Mutating a minibinder against a DUF5615 domain-containing protein

The target is a bacterial DUF5615 domain-containing protein, and the sequence used here may cover just one domain of it. Its site comprises a C-terminal strand, an adjacent hydrophobic patch and a helical surface bordered by a loop.

Target sequence: MTLLVDNQLPLALARYLAANGWDCIHVQDIGLDAVEDRVIWQYAKERGLTIITKDEDFQLFANAQRSIPPQVVWVRLGNCRKVVLLEAFSKILPALRDMLAAGDAVIEIR

Starting 89-residue minibinder: SKSLETDDPESRRLSLVLIALMRIAKEDREKAIILMEKYVSKLRKEGKNDSANRFKSTFVFLLYDEEEDEYDPYSDEEIKRAFEAVFNQ

A model of the two together, with the target as the first chain:
């Protein structure tokens, strides 16, 4: 289960998740930080990745496709500081892992 | 879709204290580490070992992270109050 963090979320999130035992990369790591959302979607689909994003477009793609991969983690915390973002993820990581393992197509973080 | 809620009083307190300590670390890293260990010890004495472990892990990660200034959703007064509630006696 590999996580792909979208460019609207900080690199620090991807690094934090990696430090906490997740297989996680950021779109910057693979040179996709300036491409259209559909390119990121197709990349994740072909490789069975989970997209972590603030962009509602990915949940719309998931709803239209009606199948996984990719799975989508939709971050709806608004504008928040890196500290707040990391603390939020630190708390919910076990539940997130369970939901992804269960095959949920879209998981919202609120 | 399913959702995970992150907004609760404990999470808010942990975030506020963490922000306060990171501000201190910019001027005095060693002092921030000492305060972090004191708060971690307090959490463990309260039986909140999971929160203590997550706080320490996140603090250590942030201490070595390259900084970017971003919007802070909390006021300076909220941050100060949370710090004082934990460390002032």
């Amino acid at each position: 289960m590999t996580l792909l963090v979208d460019n609207q979320l900080p690199l620090a999130l991807a690094r934090y998740l990696a430090a906490n035992g997740w297989d996680c990369i950021h779109v910057q790591d693979i040179g996709l930080d300036a491409v259209e959302d559909r390119v990121i979607w197709q990349y994740a689909k072909e490789r069975g990745l989970t997209i972590i994003t603030k962009d509602e477009d990915f949940q719309l793609f998931a709803n239209a496709q009606r199948s996984i991969p990719p799975q989508v983690v939709w971050v709806r915390l608004g504008n928040c500081r890196k500290v707040v973002l990391l603390e939020a993820f630190s708390k919910i990581l076990p539940a997130l892992r369970d939901m992804l393992a269960a095959g949920d197509a879209v998981i919202e973080i609120r | 879709s399913k959702s995970l809620e992150t907004d609760d009083p404990e999470s808010r307190r942990l975030s506020l204290v963490l922000i306060a300590l990171m501000r201190i670390a910019k001027e005095d890293r060693e002092k921030a580490i000492i305060l972090m260990e004191k708060y971690v010890s307090k959490l463990r004495k309260e039986g909140k070992n999971d929160s203590a472990n997550r706080f320490k892990s996140t603090f250590v990660f942030l201490l070595y992270d390259e900084e970017e200034d971003e919007y802070d959703p909390y006021s300076d007064e909220e941050i100060k109050r949370a710090f004082e509630a934990v460390f002032n006696q």

The binder's first strand pairs with target Val106 to Arg110, while its first and third helices and a following loop lie against the neighbouring surface. All structures and changes in binding are a computer model's predictions, not measurements. Each step mutates the parent sequence, meaning the best design so far, and is compared with it.

Step 1. K2R with F61E is predicted to bind worse, so the parent sequence stays. Binder Arg2 adds a salt bridge to target Asp104. Binder Phe61 rests against target Ala12, Arg15, Tyr16 and Leu86, and glutamate there loses Ala12. Putting a charge on this largely nonpolar patch may outweigh the new salt bridge, though neither mutation is tested alone.

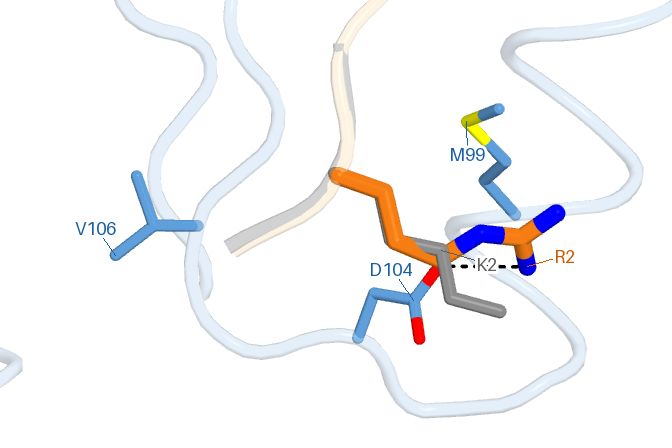
K2R beside target Met99, Asp104 and Val106, with the old side chain in gray, the new one in orange and target residues in blue. These views use one predicted model apiece and draw its polar contacts as dashes; a bond that most other predictions lack is treated as absent in the text.

Step 2. K26F ranks about the same and is not kept. Neither lysine nor phenylalanine at this position in the binder's first helix makes a lasting contact with the target, so the added ring presumably has nothing to bury itself against.

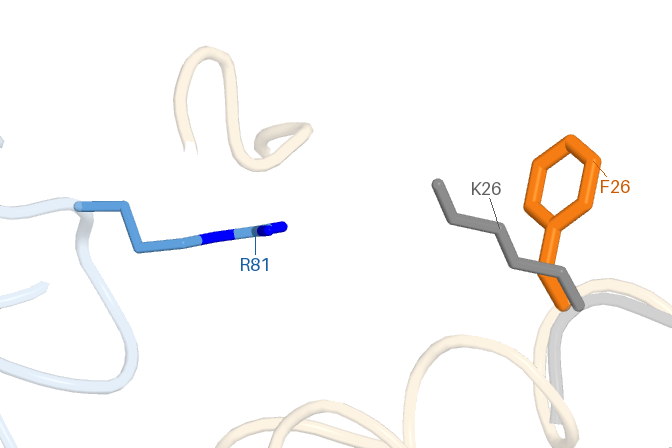
K26F, shown with target Arg81.

Step 3. With L4F and I19W, the modelled interface deteriorates sharply, and both are dropped. In the parent sequence, Leu4 reaches from the binder's strand into the patch formed by target Ile92, Ala95, Leu96, Met99, Ile107 and Ile109, while Ile19, in the first helix, touches target Val83. The variant cannot be placed reliably, so its contacts are unknown. Either aromatic side chain could be too bulky.

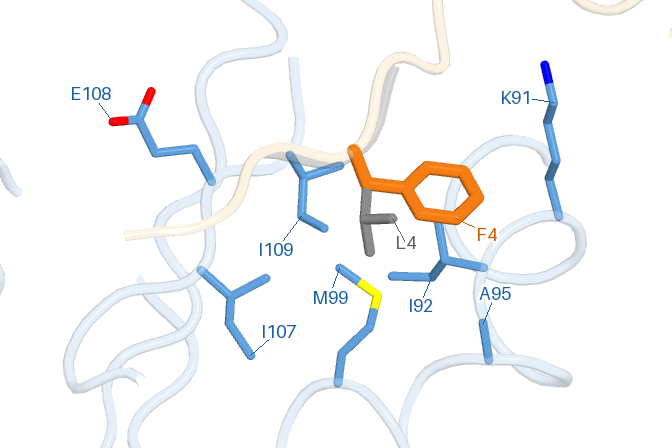
L4F among target Ile92, Ala95, Met99, Ile107 and Ile109.

Step 4. D65Y leaves predicted affinity about level and is not adopted. The binder's loop residue Asp65 forms a salt bridge with target Lys82. Tyrosine instead leans on target Ala12 and Arg15 and hydrogen-bonds to the Ala12 backbone, in what looks like an even trade.

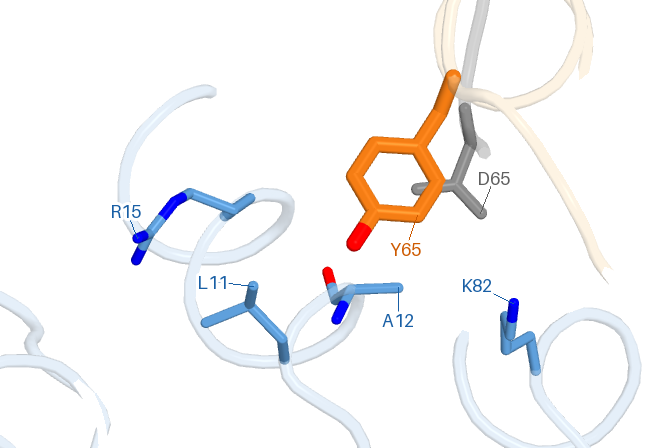
D65Y with target Leu11, Ala12, Arg15 and Lys82.

Step 5. L4M is expected to hurt, so leucine stays. Methionine preserves the backbone hydrogen bonds to target Glu108 and Arg110 but loses touch with target Ala95 and Leu96. This single mutation suggests that hydrophobicity alone is not enough here: branched leucine seems to fill the patch better than a flexible, unbranched chain.

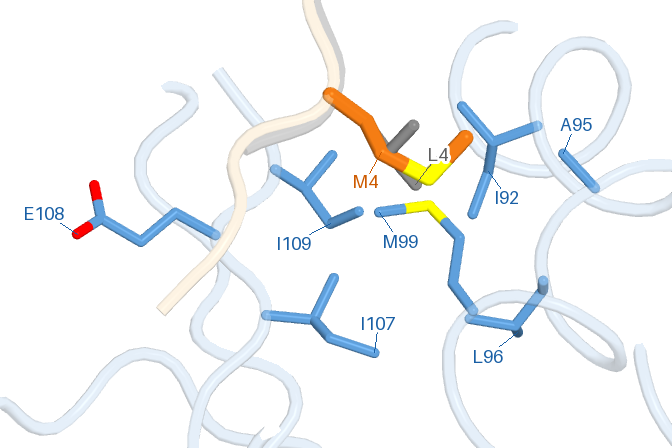
L4M among target Ile92, Ala95, Leu96 and Met99.

Step 6. L4D and R54L together rank far worse and are discarded. The model finds no dependable binding arrangement. Aspartate would bring a charge into the hydrophobic patch, while replacing Arg54 in the binder's third helix removes a salt bridge to target Glu87 and a hydrogen bond to target Ser90. Either could account for the decline.

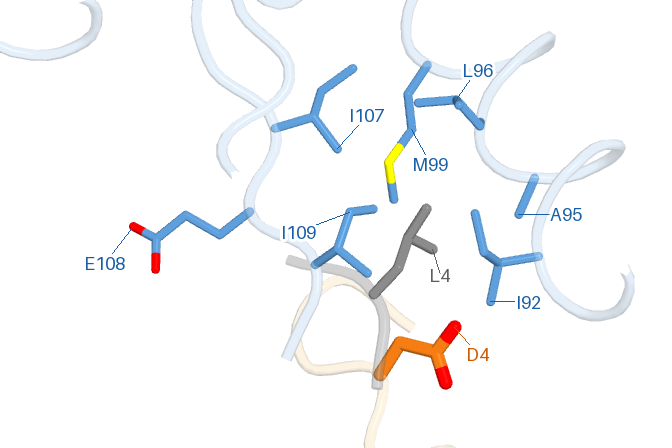
L4D, with the variant laid onto the parent's pose, beside target Ile92, Leu96, Met99 and Ile107.

Step 7. For L4D with D72W, predicted affinity decreases steeply, and the parent sequence stands. Again the variant's placement is uncertain. Tryptophan cannot keep the salt bridge between binder loop residue Asp72 and target Arg81. Because L4D is shared with step 6, it is the likelier cause, although it is never tested alone.

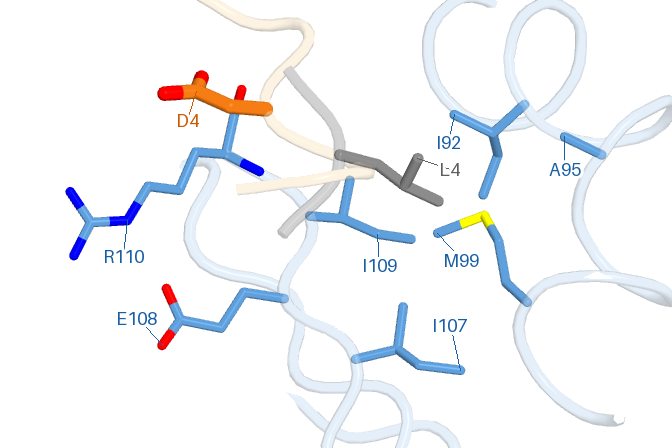
L4D with target Ile92, Ala95, Met99, Ile107 and Ile109.

Step 8. E66Q plus E68A is predicted to bind about as well as the parent sequence, which is retained. Binder loop position 66 has no persistent target contact with either side chain, and position 68 only grazes target Lys82 before and after. Elsewhere, binder Glu67 gains a hydrogen bond to the target's Leu11 backbone, and binder Ser11 loses its bond to target Lys91. The removed charges appear to matter little.

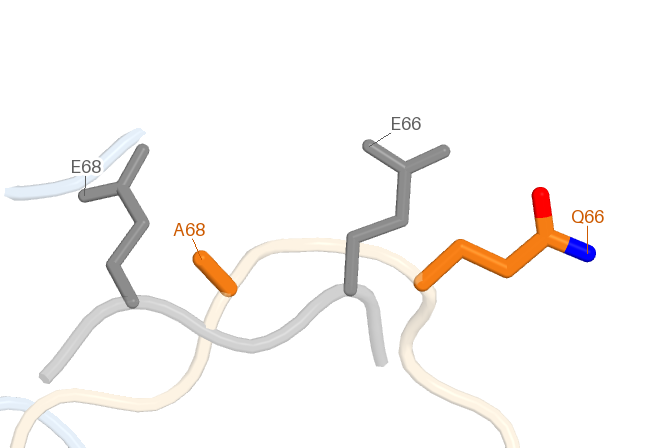
E68A and E66Q, with no target residue near enough to draw.

Step 9. S11N with E66W is expected to hurt greatly, and neither is kept. Ser11, in the binder's first helix, hydrogen-bonds to target Lys91, whereas binder Glu66 has no regular partner. No trustworthy complex emerges for the variant, so contacts cannot settle the cause. Tolerance of glutamine at position 66 need not extend to the much larger tryptophan.

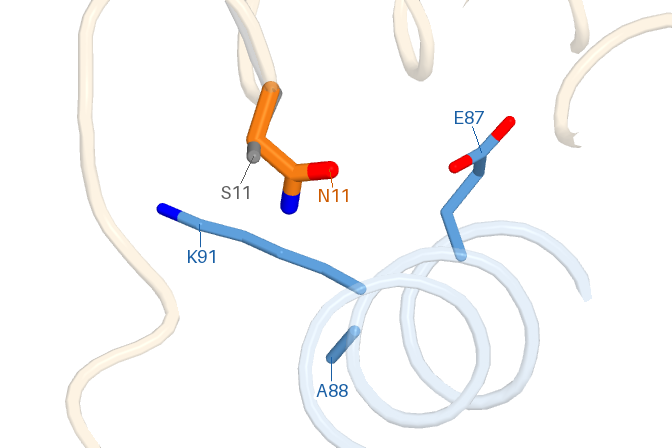
S11N near target Glu87, Ala88 and Lys91.

Step 10. With L14F, predicted affinity increases, and the variant becomes the parent sequence. Both side chains lie against target Glu87 from the binder's first helix. Binder Ser11 gains a hydrogen bond to that glutamate, while binder Thr6 and Leu62 lose touch with target Ile92 and Val83, respectively. The broader ring may cover the glutamate's nonpolar stem better and help position it for the new bond.

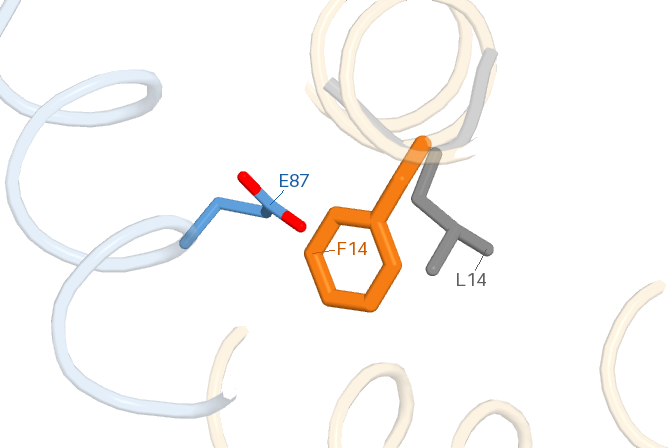
L14F next to target Glu87.

Step 11. T6V ranks worse and is set aside. Thr6, just past the binder's strand, touches target Ala88 and uses its hydroxyl to hydrogen-bond to the backbone of target Arg110. Valine keeps the main-chain bonds and adds contacts with target Leu77, Lys91 and Ile109, but has no hydroxyl. As the side chains are similar in size, the polar bond appears to be worth more than the extra packing.

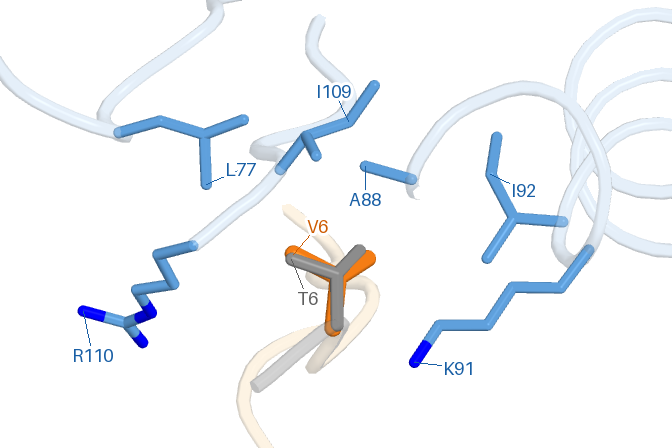
T6V among target Leu77, Ala88, Lys91, Ile109 and Arg110.

Step 12. With S57N and P73D, the modelled interface improves, and both enter the parent sequence. In the binder's third helix, Ser57 only brushes target Tyr16, whereas Asn57 reaches target Asn20 with a hydrogen bond. In the binder's loop, Pro73 simply rests on target Arg81. Asp73 adds a salt bridge to that arginine, a hydrogen bond to its backbone and contact with target Cys80. Both mutations plausibly contribute, but their shares are unknown.

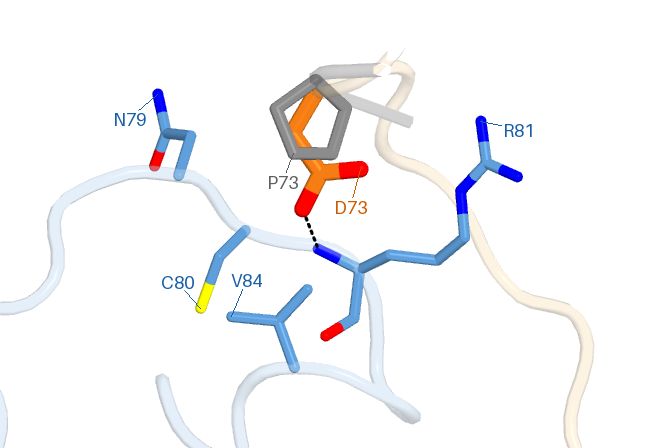
P73D with target Asn79, Cys80, Arg81 and Val84.

Step 13. L4R with F61W is predicted to bind far worse and is rejected. Binder Arg4 maintains the strand pairing but, within the target's hydrophobic patch, touches only Ile92. Binder Trp61 stays on target Arg15 and Tyr16, exchanging Ala12 and Leu86 for Ala19. A poorly filled patch would fit the earlier results at position 4, though the larger ring may also be costly.

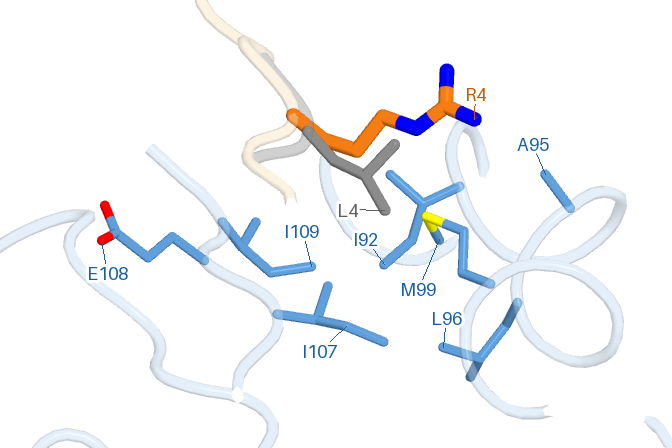
L4R among target Ile92, Ala95, Leu96, Met99 and Ile107.

Step 14. L4I and D73E leave the ranking essentially unchanged and are not carried forward. Binder Ile4 reproduces all of leucine's contacts, suggesting that the patch accepts another branched aliphatic residue. Binder Glu73 still touches target Cys80 and Arg81 and bonds to the Arg81 backbone, but loses the salt bridge, which may therefore be dispensable.

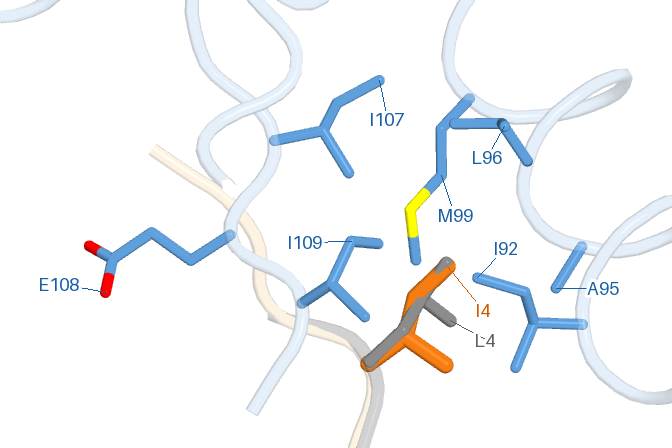
L4I with target Ile92, Ala95, Leu96, Met99, Ile107 and Ile109.

Step 15. S3R with T6V is expected to make little difference, so the parent sequence stays. Binder Ser3 scarcely meets the target's strand, while Arg3 forms a salt bridge with target Glu108, albeit near the like charge of target Arg110. Binder Val6 again trades the hydroxyl bond for packing. Given step 11, the arginine may be offsetting valine's cost.

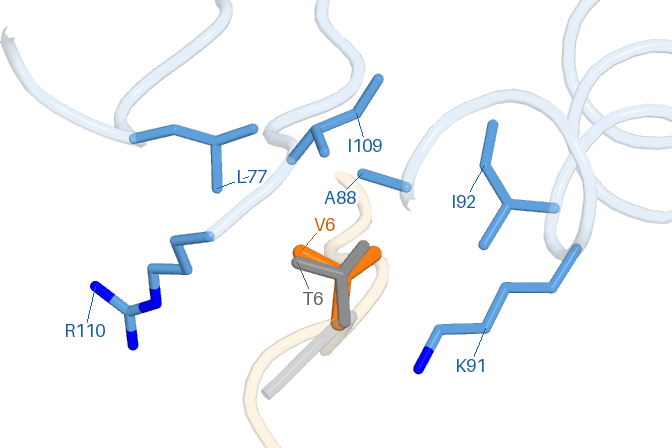
T6V beside target Ala88, Lys91, Ile109 and Arg110.

Step 16. L4I with Y71E ranks level with the parent sequence and does not replace it. Isoleucine again matches leucine's contacts. In the binder's loop, Tyr71 lies along target Asn79 and Cys80, while Glu71 turns to target Arg81 for a salt bridge. That gain may be cancelled by losing the tyrosine's packing and nearby contacts, including binder Tyr74 against target Val84.

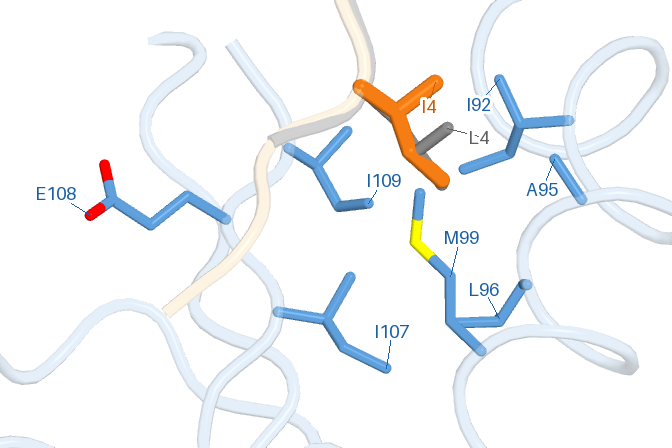
L4I surrounded by target Ile92, Leu96, Met99, Ile107 and Ile109.

Step 17. D28N with T58I is predicted to bind better, and both are kept. Binder loop position 28 has no sustained target contact before or after. In the binder's third helix, Thr58 touches and hydrogen-bonds to target Tyr16. Ile58 gives up the bond but spans target Tyr16, Leu86 and Glu87. This wider nonpolar contact is the likelier source of the gain, though neither mutation is isolated.

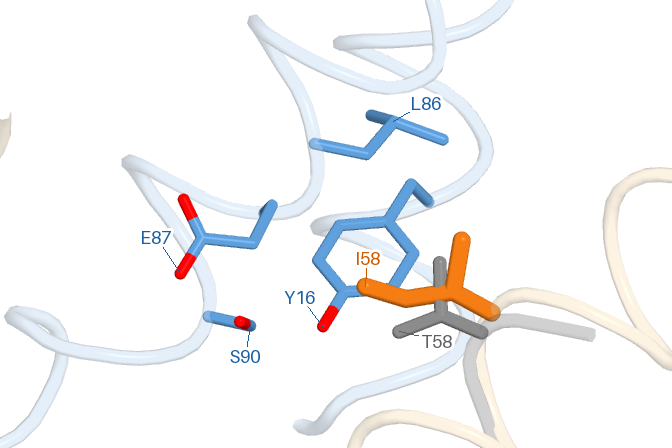
T58I with target Tyr16, Leu86, Glu87 and Ser90.

The best design overall comes from step 17. It carries L14F, D28N, S57N, T58I and P73D, and is predicted to bind far better than the starting design.

Final sequence: SKSLETDDPESRRFSLVLIALMRIAKENREKAIILMEKYVSKLRKEGKNDSANRFKNIFVFLLYDEEEDEYDDYSDEEIKRAFEAVFNQ

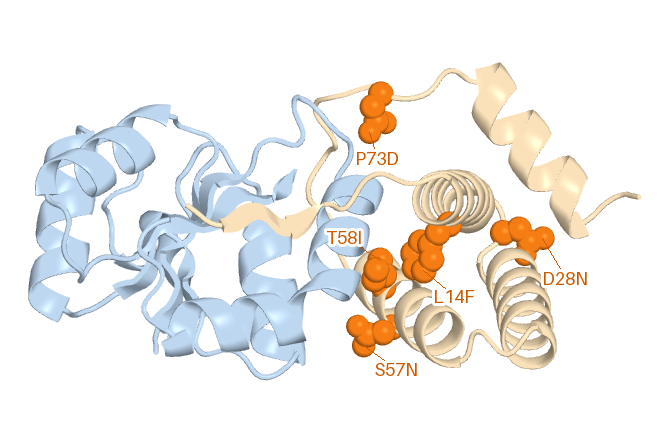
The whole final complex, with the target in pale blue, the binder in pale orange and side chains that differ from the start as orange spheres.

Against this target, the predictions favor a binder strand paired with target Val106 to Arg110 and anchored by leucine or isoleucine at binder position 4. Methionine ranks worse there, and every variant with an aromatic or charged replacement ranks far worse, although each carries a second mutation. At binder position 6, threonine is preferred to valine, probably for its hydroxyl bond.

On the helical surface, the predictions favor binder Phe14 against target Glu87, with binder Ser11 and Arg54 retained as polar partners. The top-ranked design also places hydrophobic Ile58 and Phe61 over target Tyr16 and Leu86, and hydrogen-bonding Asn57 beside target Asn20. Its loop offers acidic side chains at positions 72 and 73 to target Arg81, though another acid at position 71 brings no evident gain.

The modelled results argue most strongly against charge or extra bulk at binder position 4. They also suggest caution with glutamate or tryptophan at position 61 and with replacing binder Ser11, Ile19, Arg54 or Asp72, although that evidence comes only from paired mutations.